Designing a nanobody against an Actinomycetes ribosomal RNA adenine methylase domain protein

The starting design is a nanobody whose CDR3 lies across strands and loops of its target, a ribosomal RNA adenine methylase transferase N-terminal domain-containing protein from Actinomycetes.

Starting nanobody: QVQLQESGGGLVQAGGSLKLSCTASGLDIDDYDMGWFRQIARKKREFVASISNDEGYTNYLDSVKGRFIISRDDAKNTLYLQMNSLKPEDTAVYYCAANNLGFFLSPWEDDIYWGQGTQVTVSS

Target: MLPHARTGVHVLSAHAVIRRLIRSSGVGPDDLVIDFGAGPGTITAPLAATGARVLAVERDVAFVHRLTRRFADQPLVKVVHADLRTVPLPGRDFSVVANIPFALSTVLLRRLLNRRRRSLAAADLVVEWGFAQRIVAARTPETAKWSEKYELRVAGRIRRTDFRPVPRVDSAHLVIRRRGRE

This is the structural model for those sequences.
């Protein structure tokens, strides 16, 4: 595998893990779902098969070109050339299913969970195991505040060998669900 | 039904200023990213500026950056565009737009509400 490994990109290769993420998300027709850091479209493709509107967000221009070609005939999939650190988030309800670069996990969670509008309905994220454990433990003021507005849990462990290239540590399937409003 | 109504257009000399307003009915702009687009005759509608529905992030067309200021007053359900240092090339019909997916994120045309437009003419 050529130099994509040097950018911190680890593509989820285990189909059973991908299927579990999609099933856990419960997305279907009438839903908007975002695949942050879409890469080659490994998660984007099965999300599209649910009938949801899918925004595939990717910063790397080579992946953007590849995604655009792959999904050209799928009008419910839109490819967004953008940085997940700064891309505006929807005002309407949306879900997230994503295998994000691990270095960006904290910034993405802050963007999703610190919003005044709680338009994030659900997230199913692949993050580092230790990171997920710290998030669900809710031992800081910030994570405690998140746990008041969102249910946070680890749904499972993902072995480092389920990725290419292999990351240094195992990952977690982190599940986030909005608690009832009002 | 959603309506976006622009006002504040007109004729101005180069170097002058105008302030556009867009008042919404049938939607609460607090739930929407708001934006301004413009259309010069015989050309495609061009993005000018946007302001997000949370945190107030703004984005501008490069040629207007530093001259135009987008703002929103969600309590009045109104979007503004302060246009300073106007140039003849800014002459266009200006459209207000609302999008609850964000203009940056939403390529689906049916997710955008458009105003009727207001003419801005900058004489040399």
């Amino acid at each position: 595998m050529l130099p994509h490994a040097r950018t911190g990109v680890h593509v989820l290769s285990a189909h059973a893990v991908i299927r579990r993420l999609i099933r856990s998300s419960g997305v279907g027709p009438d839903d908007l779902v975002i695949d942050f850091g879409a890469g080659p479209g490994t998660i984007t493709a099965p999300l599209a098969a649910t009938g949801a509107r899918v925004l595939a967000v990717e910063r790397d221009v080579a992946f953007v070109h590849r995604l655009t070609r792959r999904f050209a005939d799928q009008p419910l999939v839109k490819v967004v050339h953008a940085d997940l650190r700064t891309v505006p988030l929807p005002g309407r309800d949306f879900s997230v299913v994503a295998n994000i670069p691990f270095a960006l996990s904290t910034v993405l969670l802050r963007r999703l969970l610190n919003r005044r509008r709680r338009s994030l309905a659900a997230a199913d994220l692949v993050v580092e195991w230790g990171f997920a454990q710290r998030i669900v433990a809710a031992r800081t003021p910030e994570t405690a505040k998140w746990s008041e507005k969102y249910e946070l849990r680890v749904a499972g462990r993902i072995r480092r060998t389920d990725f290419r290239p292999v990351p240094r540590v195992d990952s977690a399937h982190l599940v986030i669900r909005r608690r009832g409003r009002e | 039904q959603v309506q976006l109504q622009e006002s504040g257009g007109g004729l101005v000399q180069a170097g002058g200023s105008l302030k556009l307003s867009c008042t919404a009915s049938g939607l609460d702009i607090d739930d929407y990213d708001m934006g301004w687009f413009r259309q010069i005759a015989r050309k495609k509608r061009e993005f000018v500026a946007s302001i997000s529905n949370d945190e107030g992030y703004t984005n501008y067309l490069d040629s207007v950056k530093g001259r135009f200021i987008i703002s929103r007053d969600d309590a009045k359900n109104t979007l503004y565009l302060q246009m300073n240092s106007l140039k003849p090339e800014d002459t266009a019909v200006y459209y207000c737009a609302a999008n609850n997916l964000g203009f940056f994120l939403s390529p689906w045309e049916d997710d955008i509400y458009w105003g009727q437009g207001t003419q801005v003419t900058v004489s040399s």

Numbering runs sequentially along each chain, without an antibody scheme. In CDR3, Leu101, Phe104, Leu105 and Trp108 supply hydrophobic packing, while Asp110 and Asp111 form salt bridges with target Arg53. Aspartates in CDR1 and CDR2 meet the target's basic run of Arg115, Arg116 and Arg117. Every structure here, and every gain, loss or tie, is computed rather than measured. Each mutant is made from and compared with the incumbent, the best design so far.

1. What happens when CDR3 receives N100D and P107E? The predicted effect is negative. Binder Asn100 had made backbone hydrogen bonds with target Gly91 and Arg92, while Pro107 only grazed target Lys78. The mutant has no reliable pose. Losing the proline might loosen the loop, but neither substitution is tested alone.

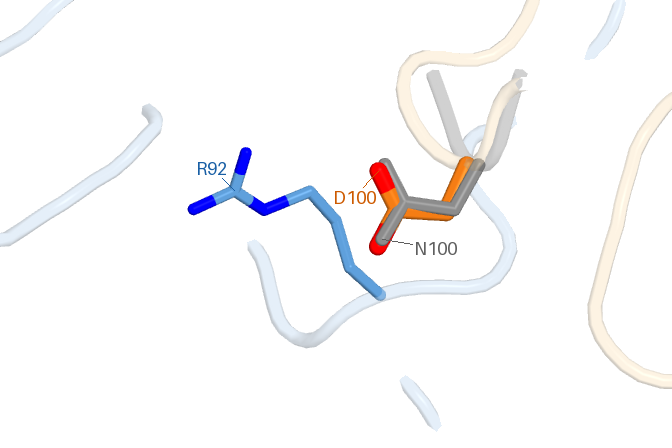
N100D beside target Arg92, with the old side chain gray, the new one orange and the target blue. Only one of the repeated predictions is pictured each time, with dashes for its possible hydrogen bonds; the discussion ignores those that don't recur across predictions.

2. How does the CDR3 pair F104P and D111N fare? It underperforms in silico. The substitutions remove a ring that rested on target Pro88 and a charge that paired with target Arg53. Either loss could matter, and the mutant's placement is too uncertain to show new contacts.

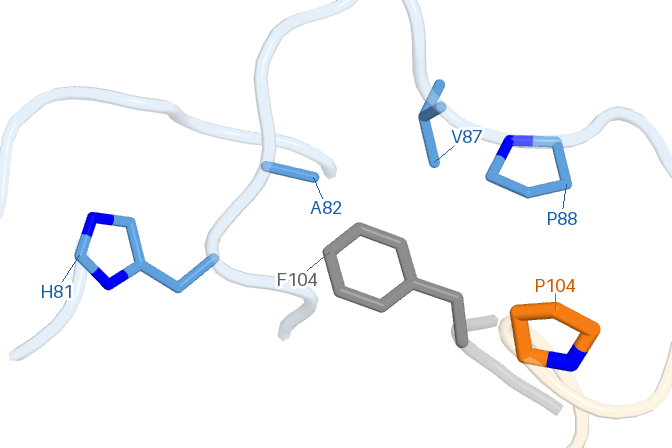
F104P with target His81, Ala82, Val87 and Pro88.

3. What follows from D54Q in CDR2 with L101R in CDR3? The modelled interaction gets weaker. Binder Asp54 had a salt bridge to target Arg115, and Leu101 lay against target Leu32 and Arg92. No dependable pose emerges, though removing an acid and adding a base plausibly suits these arginines poorly.

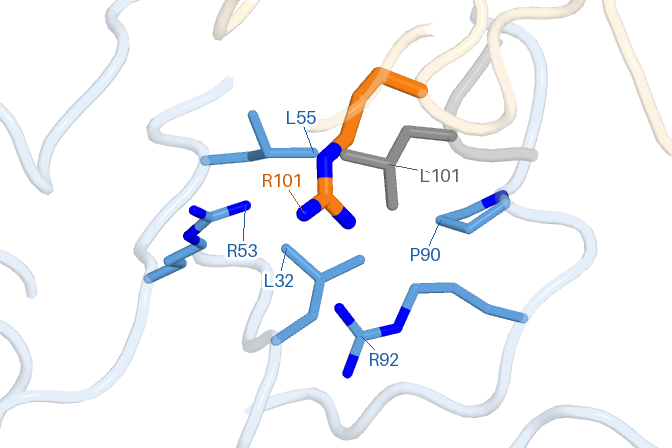
L101R among target Leu32, Arg53, Leu55, Pro90 and Arg92.

4. What do the aromatic substitutions D33Y in CDR1 and L101F in CDR3 do? Together they have a negative predicted effect. Binder Asp33 only brushed target Pro88, whereas Leu101 packed against target Leu32 and Arg92. Where the rings would settle is unclear, and this pair cannot separate their effects.

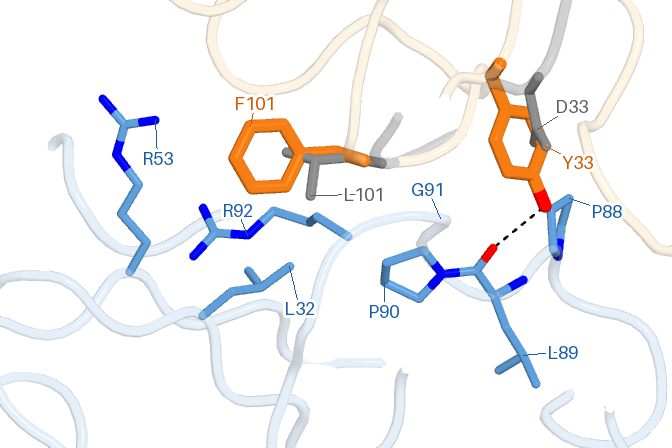
L101F and D33Y with target Leu32, Arg53 and Pro88 through Arg92.

5. How does D111Y alone compare? The mutant underperforms the incumbent in silico. Tyrosine cannot reproduce the salt bridge from binder Asp111 to target Arg53, and the complex is no longer modelled with confidence. The negative charge probably matters at this CDR3 position.

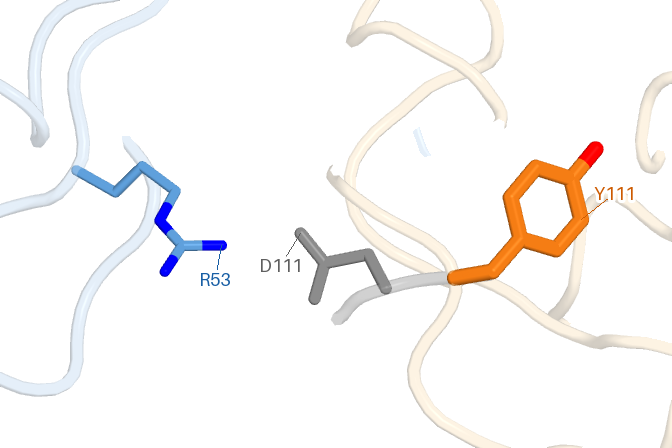
D111Y next to target Arg53.

6. What comes of combining D30W in CDR1 with W108Y in CDR3? The result is a weaker modelled interaction. Binder Asp30 had salt bridges with target Arg116 and Arg117. Binder Trp108 nestled among target Leu32, Arg53, Leu55, Leu76 and Lys78 and hydrogen-bonded to the Pro75 backbone. The lost charge or the smaller ring could be responsible, but there is no trustworthy pose to consult.

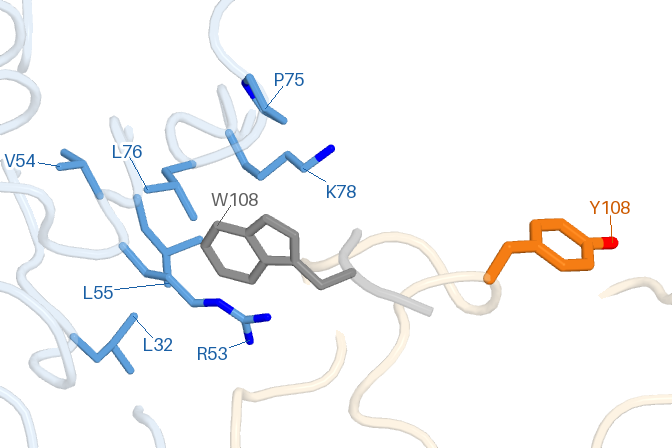
W108Y, laid onto the earlier design's pose, with target Leu32, Arg53, Val54, Leu55, Pro75, Leu76 and Lys78.

7. What does L101F do by itself? Its predicted effect is negative. Leucine fitted against target Leu32 and Arg92, while the phenylalanine mutant cannot be placed reliably. A larger, rigid ring may be too much for this spot.

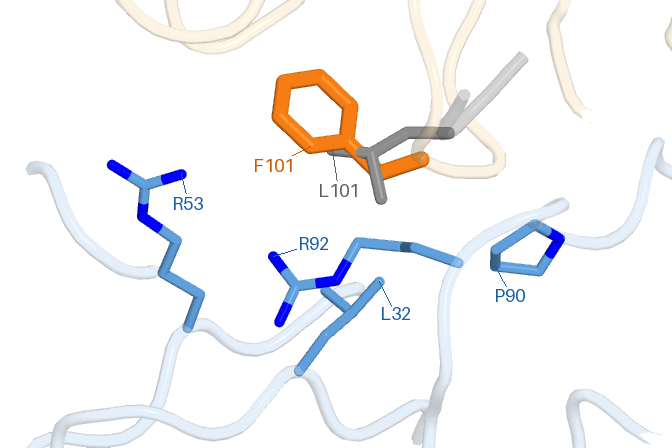
L101F near target Leu32, Arg53, Pro90 and Arg92.

8. How does the design respond to N100K in CDR3? The modelled interaction weakens. Binder Asn100 leaned on target Arg92 and paired its backbone with target Gly91 and Arg92. The new pose is uncertain, and although lysine may be repelled by that arginine, the acidic mutant containing N100D also lost ground. Asparagine may simply suit the local shape.

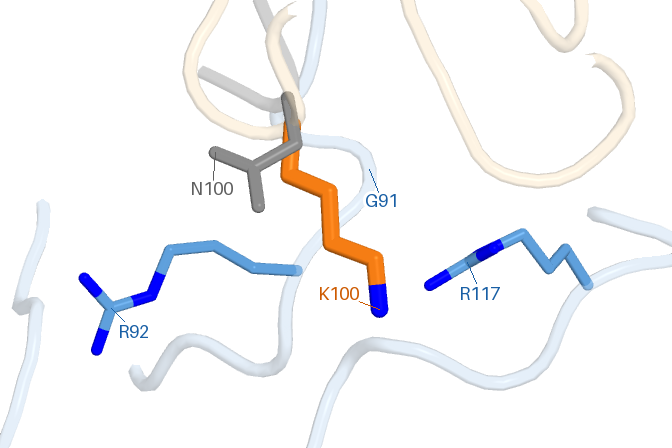
N100K with target Gly91, Arg92 and Arg117.

9. What is the effect of F104Y, which adds a hydroxyl in CDR3? In silico, this mutant underperforms. Binder Phe104 rested on target Pro88, and the tyrosine version finds no convincing pose. A polar group may be unwelcome there, though the contacts do not establish this. The starting design remains the incumbent.

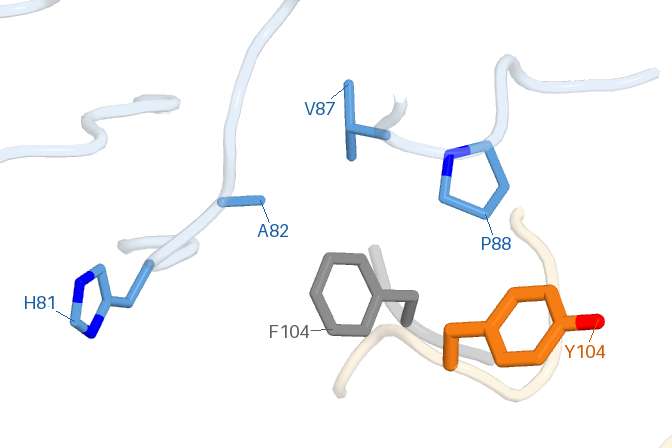
F104Y beside target His81, Ala82, Val87 and Pro88.

10. What does L101T do in CDR3? The predicted effect is positive, and this mutant becomes the incumbent. Binder Thr101 still touches target Leu32 but no longer packs against Arg92, and binder Asp30 loses its salt bridge to target Arg116. These losses do not explain the gain. Since the mutants carrying phenylalanine or arginine here fell behind, a compact side chain may let the loop settle better.

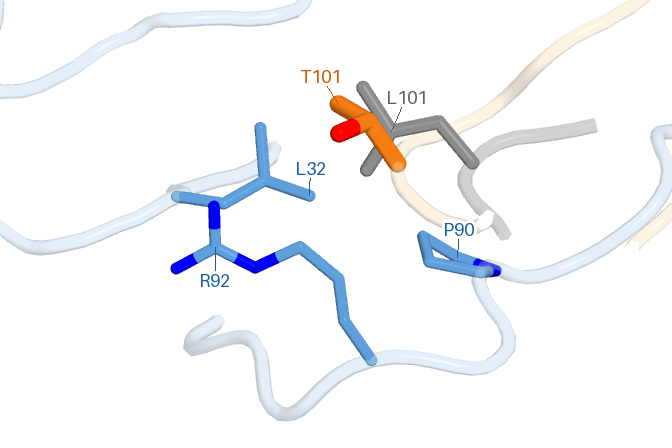
L101T with target Leu32, Pro90 and Arg92.

11. How do D31Y in CDR1 and G102M in CDR3 change things? The modelled interaction gets much stronger, and both are carried forward. Binder Gly102 had no stable contact, whereas Met102 reaches a hydrophobic patch formed by target Ile34, Leu55, Val57 and Val80 on the strands and Val87 and Pro90 in a loop. Binder Tyr31 packs against target Arg117 in place of the former salt bridge. Elsewhere, binder Asn53 gains a hydrogen bond to target Arg115, while binder Asn100 and Phe103 gain packing against target Gly91 and Pro88, respectively. Covering the patch with a flexible, nonpolar chain is an attractive explanation, but neither substitution is isolated.

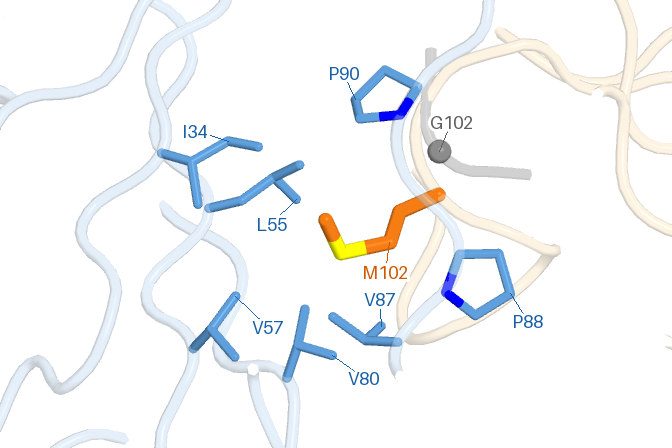
G102M among target Ile34, Leu55, Val57, Val80, Val87, Pro88 and Pro90.

12. What results from Y31E in CDR1 with D111W in CDR3? The predicted effect is strongly negative, so neither is kept. Binder Tyr31 had lain against target Arg117, and Asp111 had paired with target Arg53; the mutant's own contacts cannot be assigned with confidence. Losing that salt bridge fits the D111Y result, although the glutamate may also contribute.

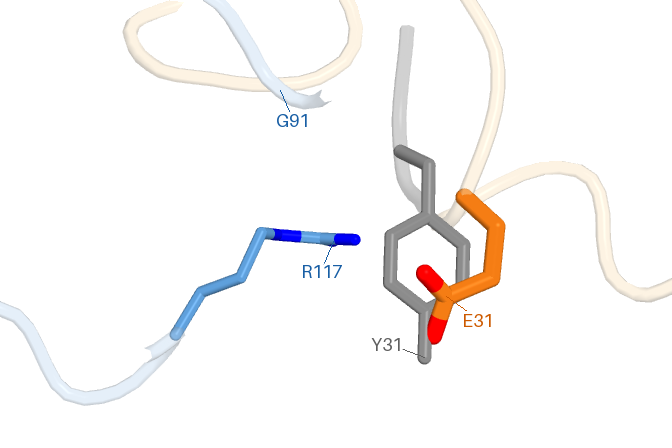
Y31E beside target Gly91 and Arg117.

13. Where does N53F in CDR2 leave the design? It underperforms the incumbent in silico and is dropped. Binder Asn53 hydrogen-bonded to target Arg115, Arg117 and the backbone of Leu89. Phenylalanine instead packs against target Pro90, Gly91 and Arg117. Binder Asp30 also loses its salt bridge and backbone hydrogen bond to target Arg117, and binder Ser52 leaves target Pro88. The new packing apparently cannot repay the loss of this polar network.

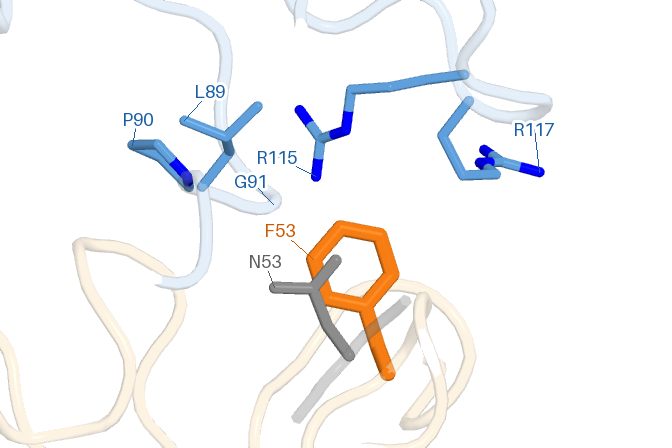
N53F with target Leu89, Pro90, Gly91, Arg115 and Arg117.

14. What about Y57T in CDR2 with S106N in CDR3? This mutant outperforms the incumbent in silico and replaces it. Binder Thr57 touches target Pro88, as the tyrosine did. Binder Asn106 keeps serine's hydrogen bond to the backbone of target Val79 but gives up the packing against Lys78, and binder Met102 loses contact with target Ile34. The contacts offer no clear reason for the gain, which belongs to the pair.

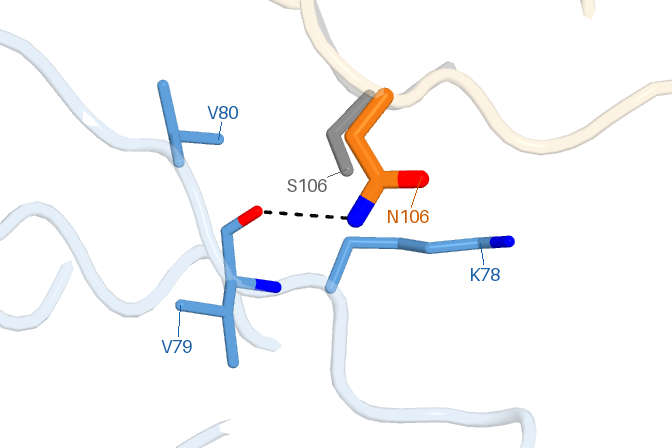
S106N alongside target Lys78, Val79 and Val80.

15. How do Y31R in CDR1 and D54S in CDR2 perform? The predicted effect is about neutral, and the incumbent stays. Binder Arg31 packs against target Arg117 as tyrosine did, but brings like charges close together. Binder Ser54 only skims target Arg115, where aspartate made a salt bridge, and binder Asn53 loses its backbone hydrogen bond to target Arg117. These changes look unfavorable, so the contacts leave the tie unexplained.

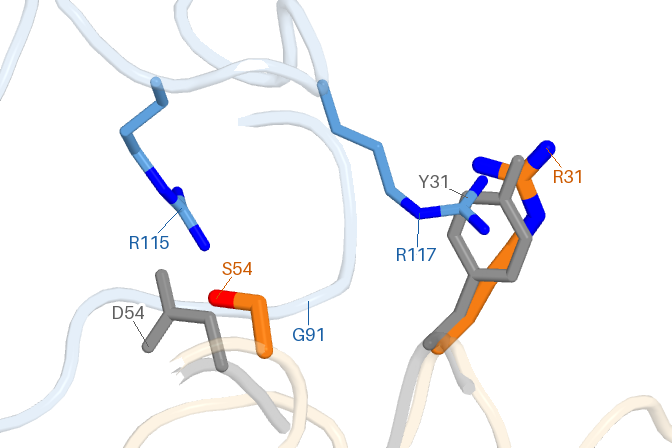
Y31R and D54S with target Gly91, Arg115 and Arg117.

The best design overall is mutant 14, which carries D31Y, Y57T, L101T, G102M and S106N. It far outperforms the starting design in silico, and its interface is predicted with confidence.

Final nanobody: QVQLQESGGGLVQAGGSLKLSCTASGLDIDYYDMGWFRQIARKKREFVASISNDEGTTNYLDSVKGRFIISRDDAKNTLYLQMNSLKPEDTAVYYCAANNTMFFLNPWEDDIYWGQGTQVTVSS

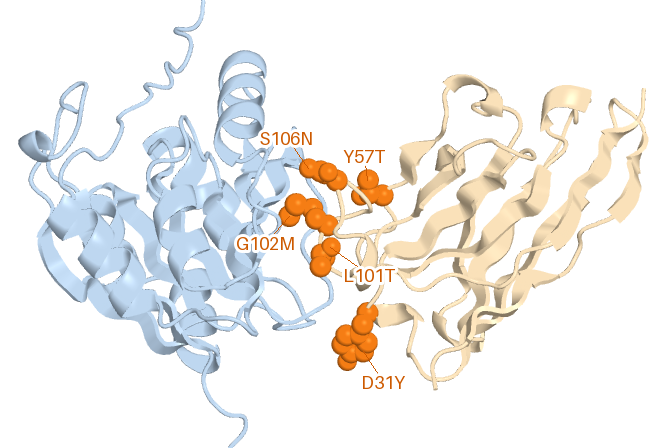
The final complex, with the target pale blue, the binder pale orange and the side chains that differ from the start as orange spheres.

The predictions favor a binder whose CDR3 covers the target's hydrophobic strands. Binder Met102 lies against target Leu55, Val57, Val80 and Val87, Leu105 adds to the cover of target Val80, and the broad Trp108 ring spans the area around target Leu32 and Leu76. Binder Ser52, Thr57 and Phe103 gather around target Pro88. A compact threonine is preferred at binder position 101.

Around this core, the predictions favor polar partners: binder Asn100 and Asn106 for the target backbone, Asn53 and Asp30 for the basic loop around target Arg117, and acids at binder positions 110 and 111 for target Arg53. Not every salt bridge seems essential, since the best design has no acid at position 31 and a mutant lacking Asp54 ties with it. The binder changes they discourage are bulk at 101, an aromatic ring at 53, lysine at 100, tyrosine at 104 and loss of the acid at 111.